The target is a bacterial AtuA-like ferredoxin-fold domain-containing protein, and the starting design is an antibody Fv. All structures and outcomes here are computed predictions, untested by experiment.

Target sequence: MKKIKLKDIAHGRSGDKGDAANVGIIAYDDKGFEIIKKHLTTERVKKHFEGICLGKVERFEMPNIRALNFLLHNTLGGGGTVSLKHDAQGKTLAAALLRMEIEV

Starting design: VH: EVKLVESGGGLVQPGGSLKLSCAASGITFSDYSMSWVRQTPEKRLEWVAYINSRGNKIYYPDTVKGRFTISRDNAKNSLYLQMSSLRSEDTAMYYCARGSLWSFLGEIMDVWGAGTTVTVSS VL: DIQMTQSPSSLSASLGGKVTITCKASQDNILPIAWYQHKPGKGPRLLIQYISMLMPDIPSRFTGSGSGRDYSFSISNLEPEDIAIYYCLQGEIPLTFGGGTQLEIK

Numbering runs sequentially along each chain. Residues marked VH or VL are the antibody's, and all others are the target's.

CDR-H3 lies across the target's strands, with VH Trp102 against the stretch from Phe60 to Met62 and VH Phe104 against Arg13, Gly24 and Asn69. VH Ser53 and VH Arg54 in CDR-H2 meet Asp16 and Gly18. VL Tyr50 in CDR-L2 rests on Met62 and Ile65, while VL Glu92 in CDR-L3 forms a salt bridge with Arg13.

Is a candidate with serine in place of VH Arg54, tryptophan in place of VH Leu101 and tyrosine in place of VH Trp102 a predicted upgrade or downgrade? A large downgrade from the start, with no reliable pose. The edits remove a salt bridge to Asp16 and reshape both side chains covering Phe60, so the cause cannot be singled out.

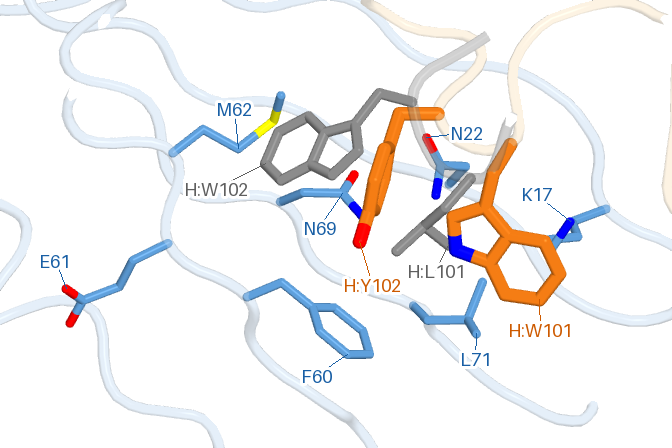
VH Tyr102 and VH Trp101 near Phe60 and Met62, with old side chains gray, new ones orange and target residues blue. Here and below, any dashes link polar atoms that lie close in one sampled model; the discussion ignores those that don't recur across predictions.

Does predicted binding rise with lysine in place of VH Arg54, leucine in place of VH Phe104 and aspartate in place of VL Glu92? No, it falls. The lysine keeps the charge but loses the Asp16 salt bridge, only grazing Gly18. The leucine gives up Arg13 and picks up Met62, and VH Trp102 slips off Asn69. The aspartate still pairs with Arg13, suggesting that the trouble lies in VH.

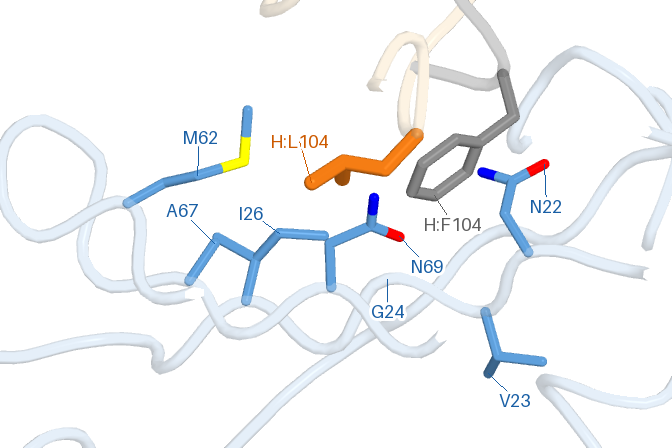
VH Leu104 near Gly24, Met62 and Asn69.

How do histidines in place of VH Asn52 and VH Asn56, asparagine in place of VH Ser53 and leucine in place of VH Phe104 alter predicted recognition? It worsens sharply, and the placement becomes uncertain. The serine hydrogen-bonds to Asp16 and the Gly18 backbone, while the original asparagines contribute little. Larger residues may crowd this loop just as CDR-H3 loses a ring.

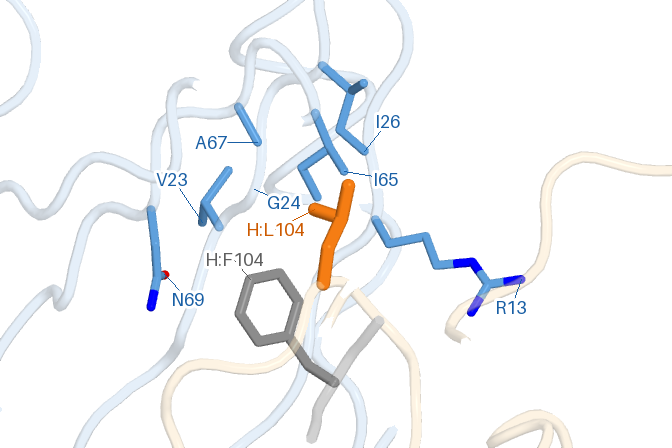
VH Leu104 laid onto the earlier pose, near Arg13, Gly24 and Asn69.

Is it a predicted upgrade or downgrade to put leucine in place of VH Phe104, phenylalanine in place of VH Leu105, methionine in place of VL Leu31 and isoleucine in place of VL Tyr50? A steep downgrade, without a settled pose. The original VH pair packs against Arg13 and the VL pair against Ile65. All the replacements are hydrophobic, so shape probably matters as well as greasiness.

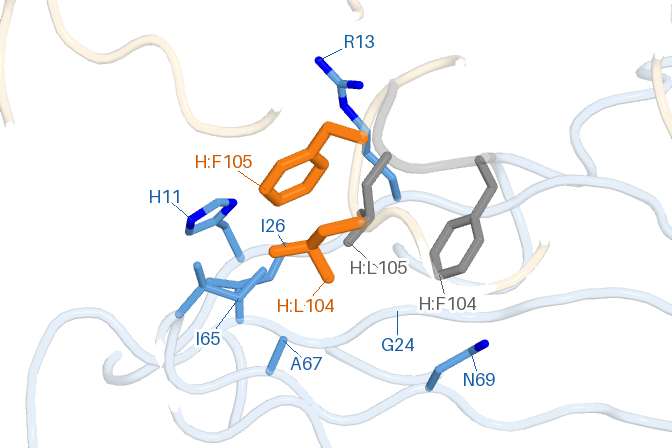
VH Leu104 and VH Phe105 on the earlier pose, near Arg13 and Gly24.

Is binding expected to rise with asparagine in place of VH Ser53, proline in place of VH Arg54, arginine in place of VL Tyr50 and valine in place of VL Met53? No, it falls a long way, and no dependable pose emerges. Both hydrogen-bonding partners of Asp16 change, and a charge and a shorter side chain replace the VL residues covering nonpolar Met62.

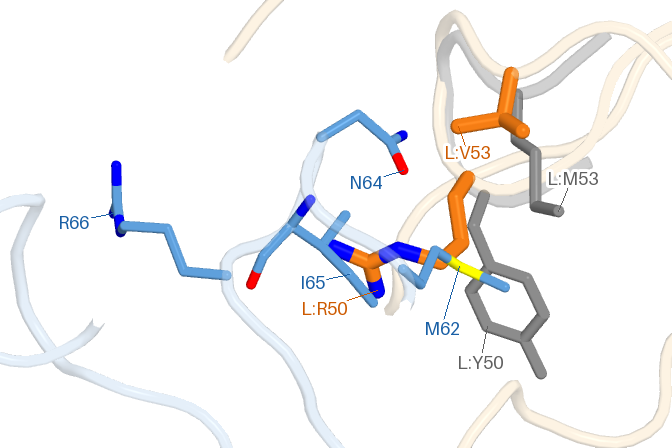
VL Arg50 and VL Val53 on the earlier pose, near Met62 and Ile65.

What happens to modelled recognition with tyrosine in place of VH Arg54, isoleucine in place of VH Lys57 and glutamines in place of VH Phe104 and VL Tyr50? It becomes far worse, leaving the pose in doubt. The lysine has no stable contact to lose. More likely causes are the removed salt bridge and polar amides replacing rings that cover Gly24 and Ile65.

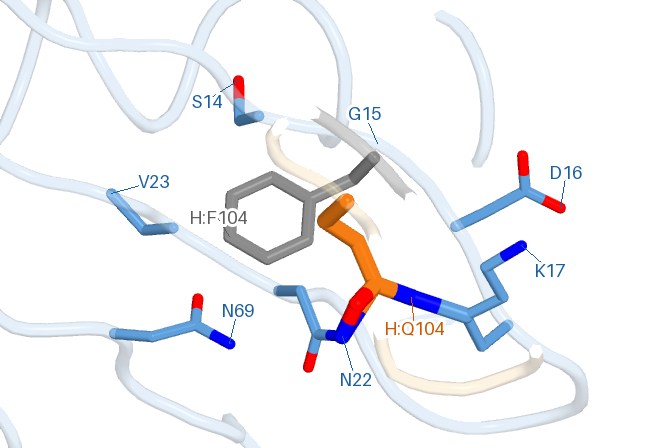
VH Gln104 near Asn22 and Asn69.

Do lysines in place of VH Arg54 and VH Leu101, with glutamate in place of VH Trp102, make a predicted upgrade or downgrade? A severe downgrade, with no convincing arrangement. The leucine and tryptophan both pack on Phe60, and the tryptophan also reaches Met62 and Leu68. Charged groups would be costly to bury against that nonpolar surface.

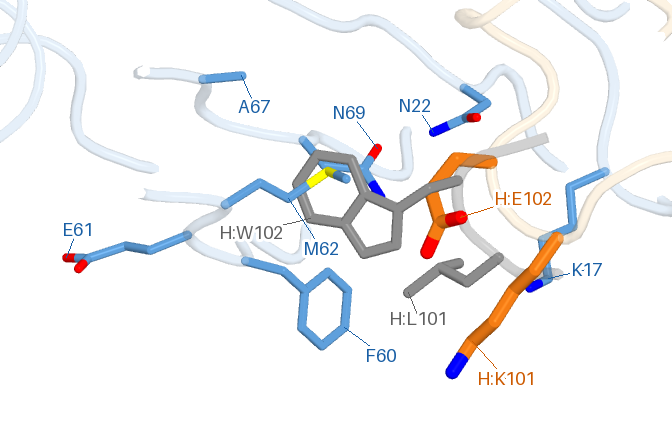
VH Glu102 and VH Lys101 near Phe60, Glu61 and Met62.

Does computed binding rise with leucine in place of VH Tyr32, tyrosine in place of VH Asn52 and threonine in place of VL Tyr50? No, it drops heavily, and the pose is unresolved. The original VH residues merely brush Lys17 and Asp16. Threonine may be too short to cover Met62 and Ile65, though crowding from the new tyrosine is also possible.

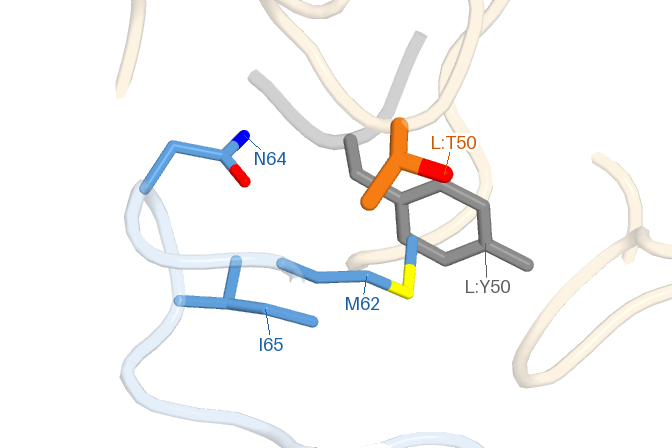
VL Thr50 near Met62, Asn64 and Ile65.

How do tyrosine in place of VH Phe104, glutamine in place of VH Leu105 and valine in place of VL Tyr50 change predicted recognition? It deteriorates greatly, with no trustworthy placement. The added hydroxyl may fit poorly by Gly24, but the candidate also changes the leucine packed on Arg13 and strips a ring from Ile65.

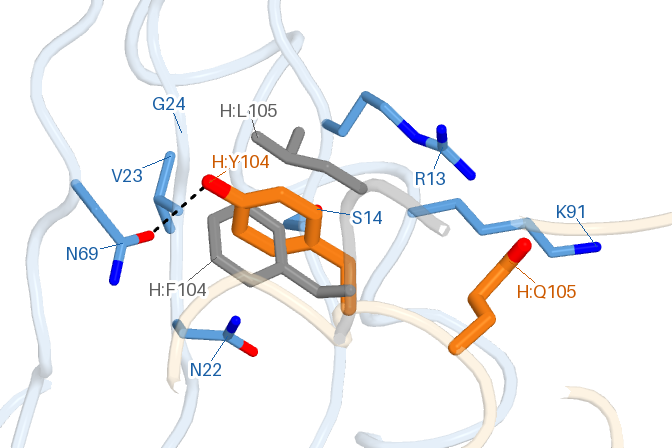
VH Tyr104 and VH Gln105 near Arg13, Gly24 and Asn69.

Is the prediction an upgrade or a downgrade for lysine in place of VH Arg54, serine in place of VH Asn56, proline in place of VH Leu101 and tyrosine in place of VH Trp102? A major downgrade, with the binding position unclear. The asparagine makes no lasting contact, but the other edits touch both the Asp16 and Phe60 patches. Proline could also bend CDR-H3.

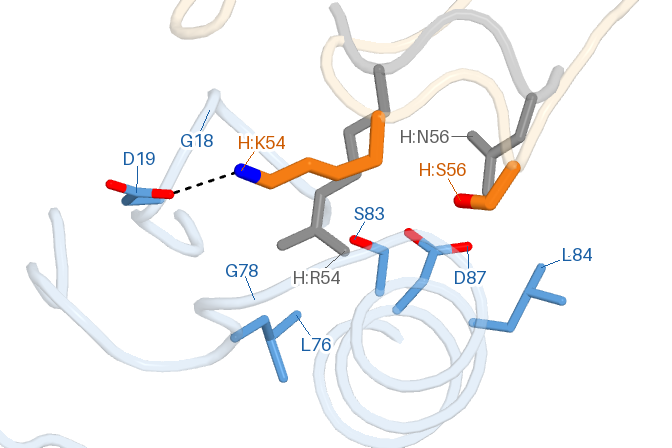
VH Lys54 and VH Ser56 near Gly18 and Leu76.

Does predicted binding rise with proline in place of VH Leu101, tyrosine in place of VH Trp102, threonine in place of VH Ser103 and glutamine in place of VL Met55? No, it falls steeply, without a firm pose. Neither the serine nor the methionine steadily touches the target, so suspicion falls on the pair covering Phe60.

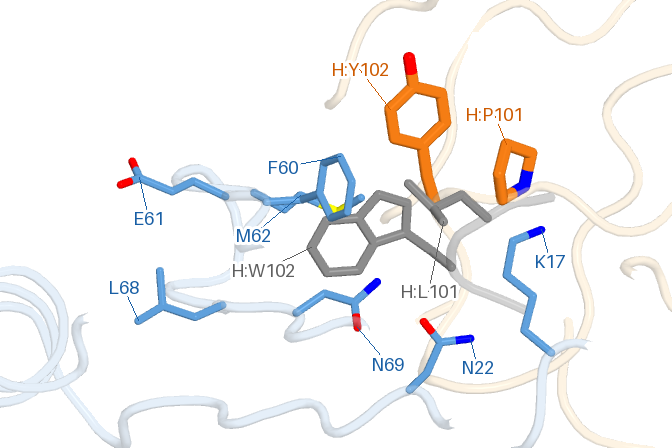
VH Tyr102 and VH Pro101 on the earlier pose, near Phe60 and Met62.

How is recognition expected to change with tyrosine in place of VH Gly106, serine in place of VL Tyr50 and glutamine in place of VL Ser52? It worsens greatly, and the pose is uncertain. The VL edits remove a ring from Met62 and Ile65 and alter a hydrogen-bonding partner of Asn64. The glycine only skims Arg13, but its flexibility may help shape CDR-H3.

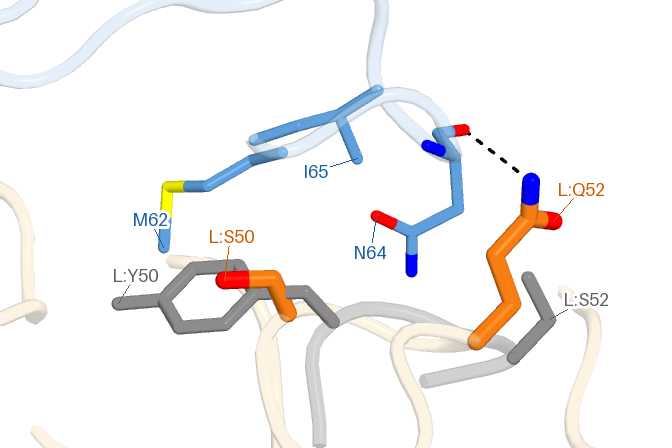
VL Ser50 and VL Gln52 near Met62, Asn64 and Ile65.

Are serines in place of VH Asp31, VH Asn52 and VH Asn56, with tyrosine in place of VH Trp102, a modelled upgrade or downgrade? A large downgrade, lacking a credible pose. The aspartate rests against Lys17 and the asparagines do little. The tryptophan has much the broadest footprint, which tyrosine's single ring may not fill.

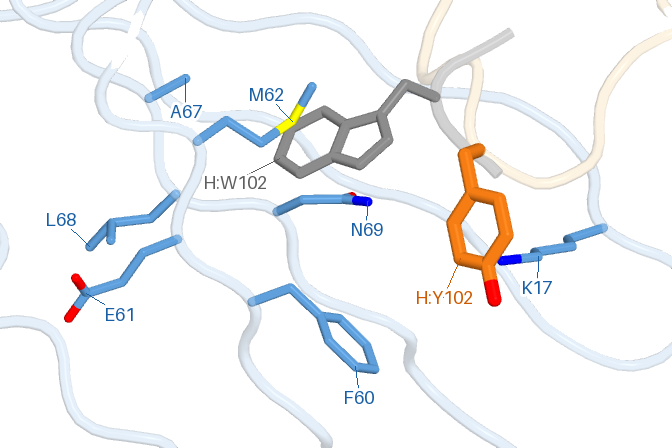
VH Tyr102 near Phe60, Met62 and Asn69.

Is binding predicted to rise with lysine in place of VH Arg54, glutamate in place of VH Trp102 and threonine in place of VL Ser52? No, it falls far, and the placement is unreliable. Lysine keeps a positive charge for Asp16 and threonine a hydroxyl for Asn64. Glutamate is the harshest edit, trading broad packing for an acid that Glu61 could repel.

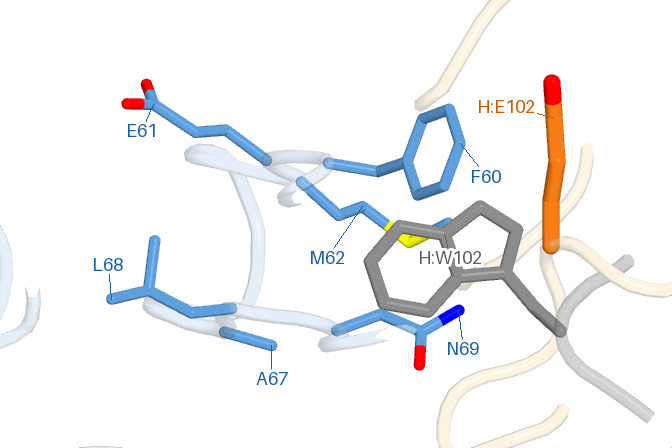
VH Glu102 on the earlier pose, near Phe60, Glu61 and Met62.

How do leucines in place of VH Tyr32 and VH Phe104, aspartate in place of VL Tyr50 and asparagine in place of VL Ser52 alter computed recognition? It becomes much worse, with no clear pose. Rings disappear from beside Lys17, Gly24 and Ile65, and the Asn64 hydrogen bond is put at risk. Aspartate seems poorly suited to covering Met62 and Ile65.

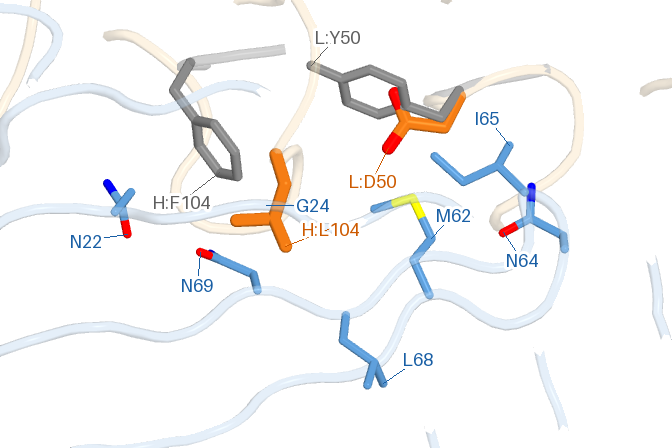
VH Leu104 and VL Asp50 on the earlier pose, near Gly24, Met62 and Ile65.

Do aspartate in place of VH Tyr32, serine in place of VH Arg54 and aspartate in place of VL Glu92 give a predicted upgrade or downgrade? An upgrade on the start, and all three edits carry forward. VH Asp32 turns a glancing contact with Lys17 into a salt bridge. VL Asp92 keeps the Arg13 bridge and adds packing on Ser83. VH Ser54 makes no steady contact, so the arginine's bridge to Asp16 is dispensable here.

The pose also shifts. VH Trp102 gains Lys17, VH Ser103 hydrogen-bonds to the Asp16 backbone, and VH Asp31 makes a backbone bond with Gly18. VH Leu105 loses its backbone bond to Arg13, and VL Tyr50 leaves Met62 and Asn64. The gain may come from this reseating as a whole.

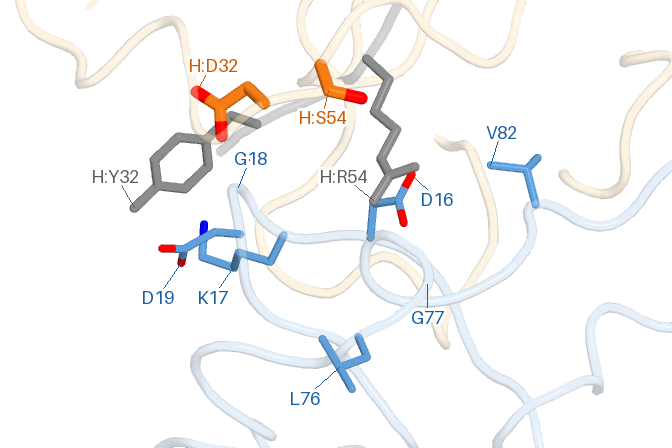
VH Ser54 and VH Asp32 near Asp16, Lys17 and Gly18.

Does predicted binding rise over that design with tyrosine in place of VH Asp32, serine in place of VH Asn52, phenylalanine in place of VH Lys57 and asparagine in place of VL Ile30? Yes, it rises, making this the best design so far. VH Phe57 trades a hydrogen bond to the Gly80 backbone for packing on Ala88 and Gln89, and VH Tyr59 gains a hydrogen bond to Gln89. VL Asn30 rests on His11, as the isoleucine did.

The restored tyrosine gives up the Lys17 salt bridge and the serine loses a hydrogen bond to Asp16. Bonds from VH Asp31 and VH Ser53 to Gly18 also go, as does VL Ile93's packing on Val82. The new hold around Gln89 plausibly outweighs these losses, though no edit is tested alone.

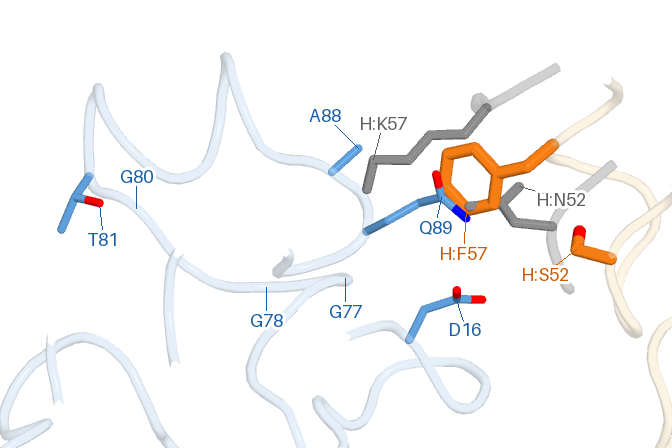
VH Phe57 and VH Ser52 near Asp16, Ala88 and Gln89.

How do tyrosine in place of VH Trp102, phenylalanine in place of VH Ser103 and valine in place of VL Tyr50 alter predicted recognition? It is far worse than in the best design so far, with no secure pose. There the tryptophan spans Lys17, Phe60, Asn69 and Leu71, and the serine tucks against Gly15 and bonds to the Asp16 backbone, which phenylalanine's ring cannot do. Valine likewise cannot reproduce the tyrosine's hydrogen bond to His11.

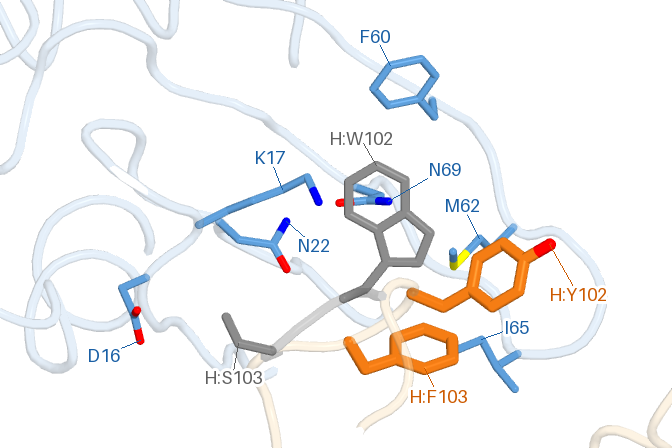
VH Tyr102 and VH Phe103 on the earlier pose, near Asp16, Asn22 and Phe60.

The best design overall differs from the start by VH Ser52, VH Ser54, VH Phe57, VL Asn30 and VL Asp92. It has a confidently modelled interface and is predicted to bind far better than the start.

Final design: VH: EVKLVESGGGLVQPGGSLKLSCAASGITFSDYSMSWVRQTPEKRLEWVAYISSSGNFIYYPDTVKGRFTISRDNAKNSLYLQMSSLRSEDTAMYYCARGSLWSFLGEIMDVWGAGTTVTVSS VL: DIQMTQSPSSLSASLGGKVTITCKASQDNNLPIAWYQHKPGKGPRLLIQYISMLMPDIPSRFTGSGSGRDYSFSISNLEPEDIAIYYCLQGDIPLTFGGGTQLEIK

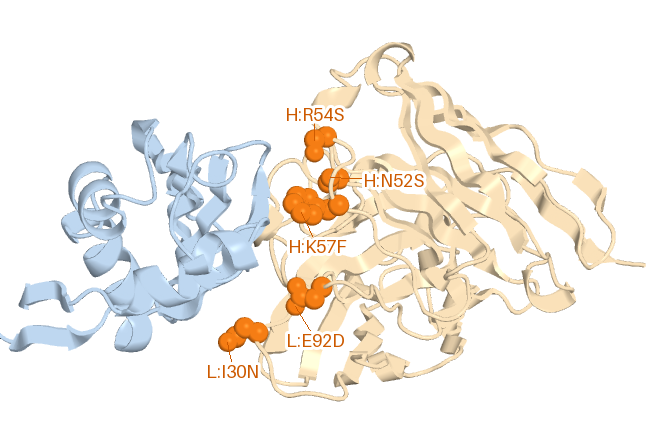
The final complex, with the target pale blue, the binder pale orange and side chains that differ from the start as orange spheres.

The predictions favor a large aromatic, a small polar residue and another aromatic in succession across the target's strands. VH Trp102 covers Phe60 and Leu71, VH Ser103 fits beside Gly15, and VH Phe104 packs over Gly24, Ile26 and Met62 while its backbone bonds to Arg13 and Asn22. VL Tyr50 supplies a ring for Arg13, Ile26 and Ile65 and a hydrogen bond for His11, with VL Met53 also covering Ile65. An acid at VL position 92 pairs with Arg13, and aromatics at VH positions 57 and 59 engage the loop holding Ala88 and Gln89.

Salt bridges to Asp16 and Lys17 appear optional. The edits to avoid are those that shrink, charge or otherwise replace VH Trp102, VH Phe104 or VL Tyr50. Every candidate that does so is predicted to bind worse, although each also carries other edits.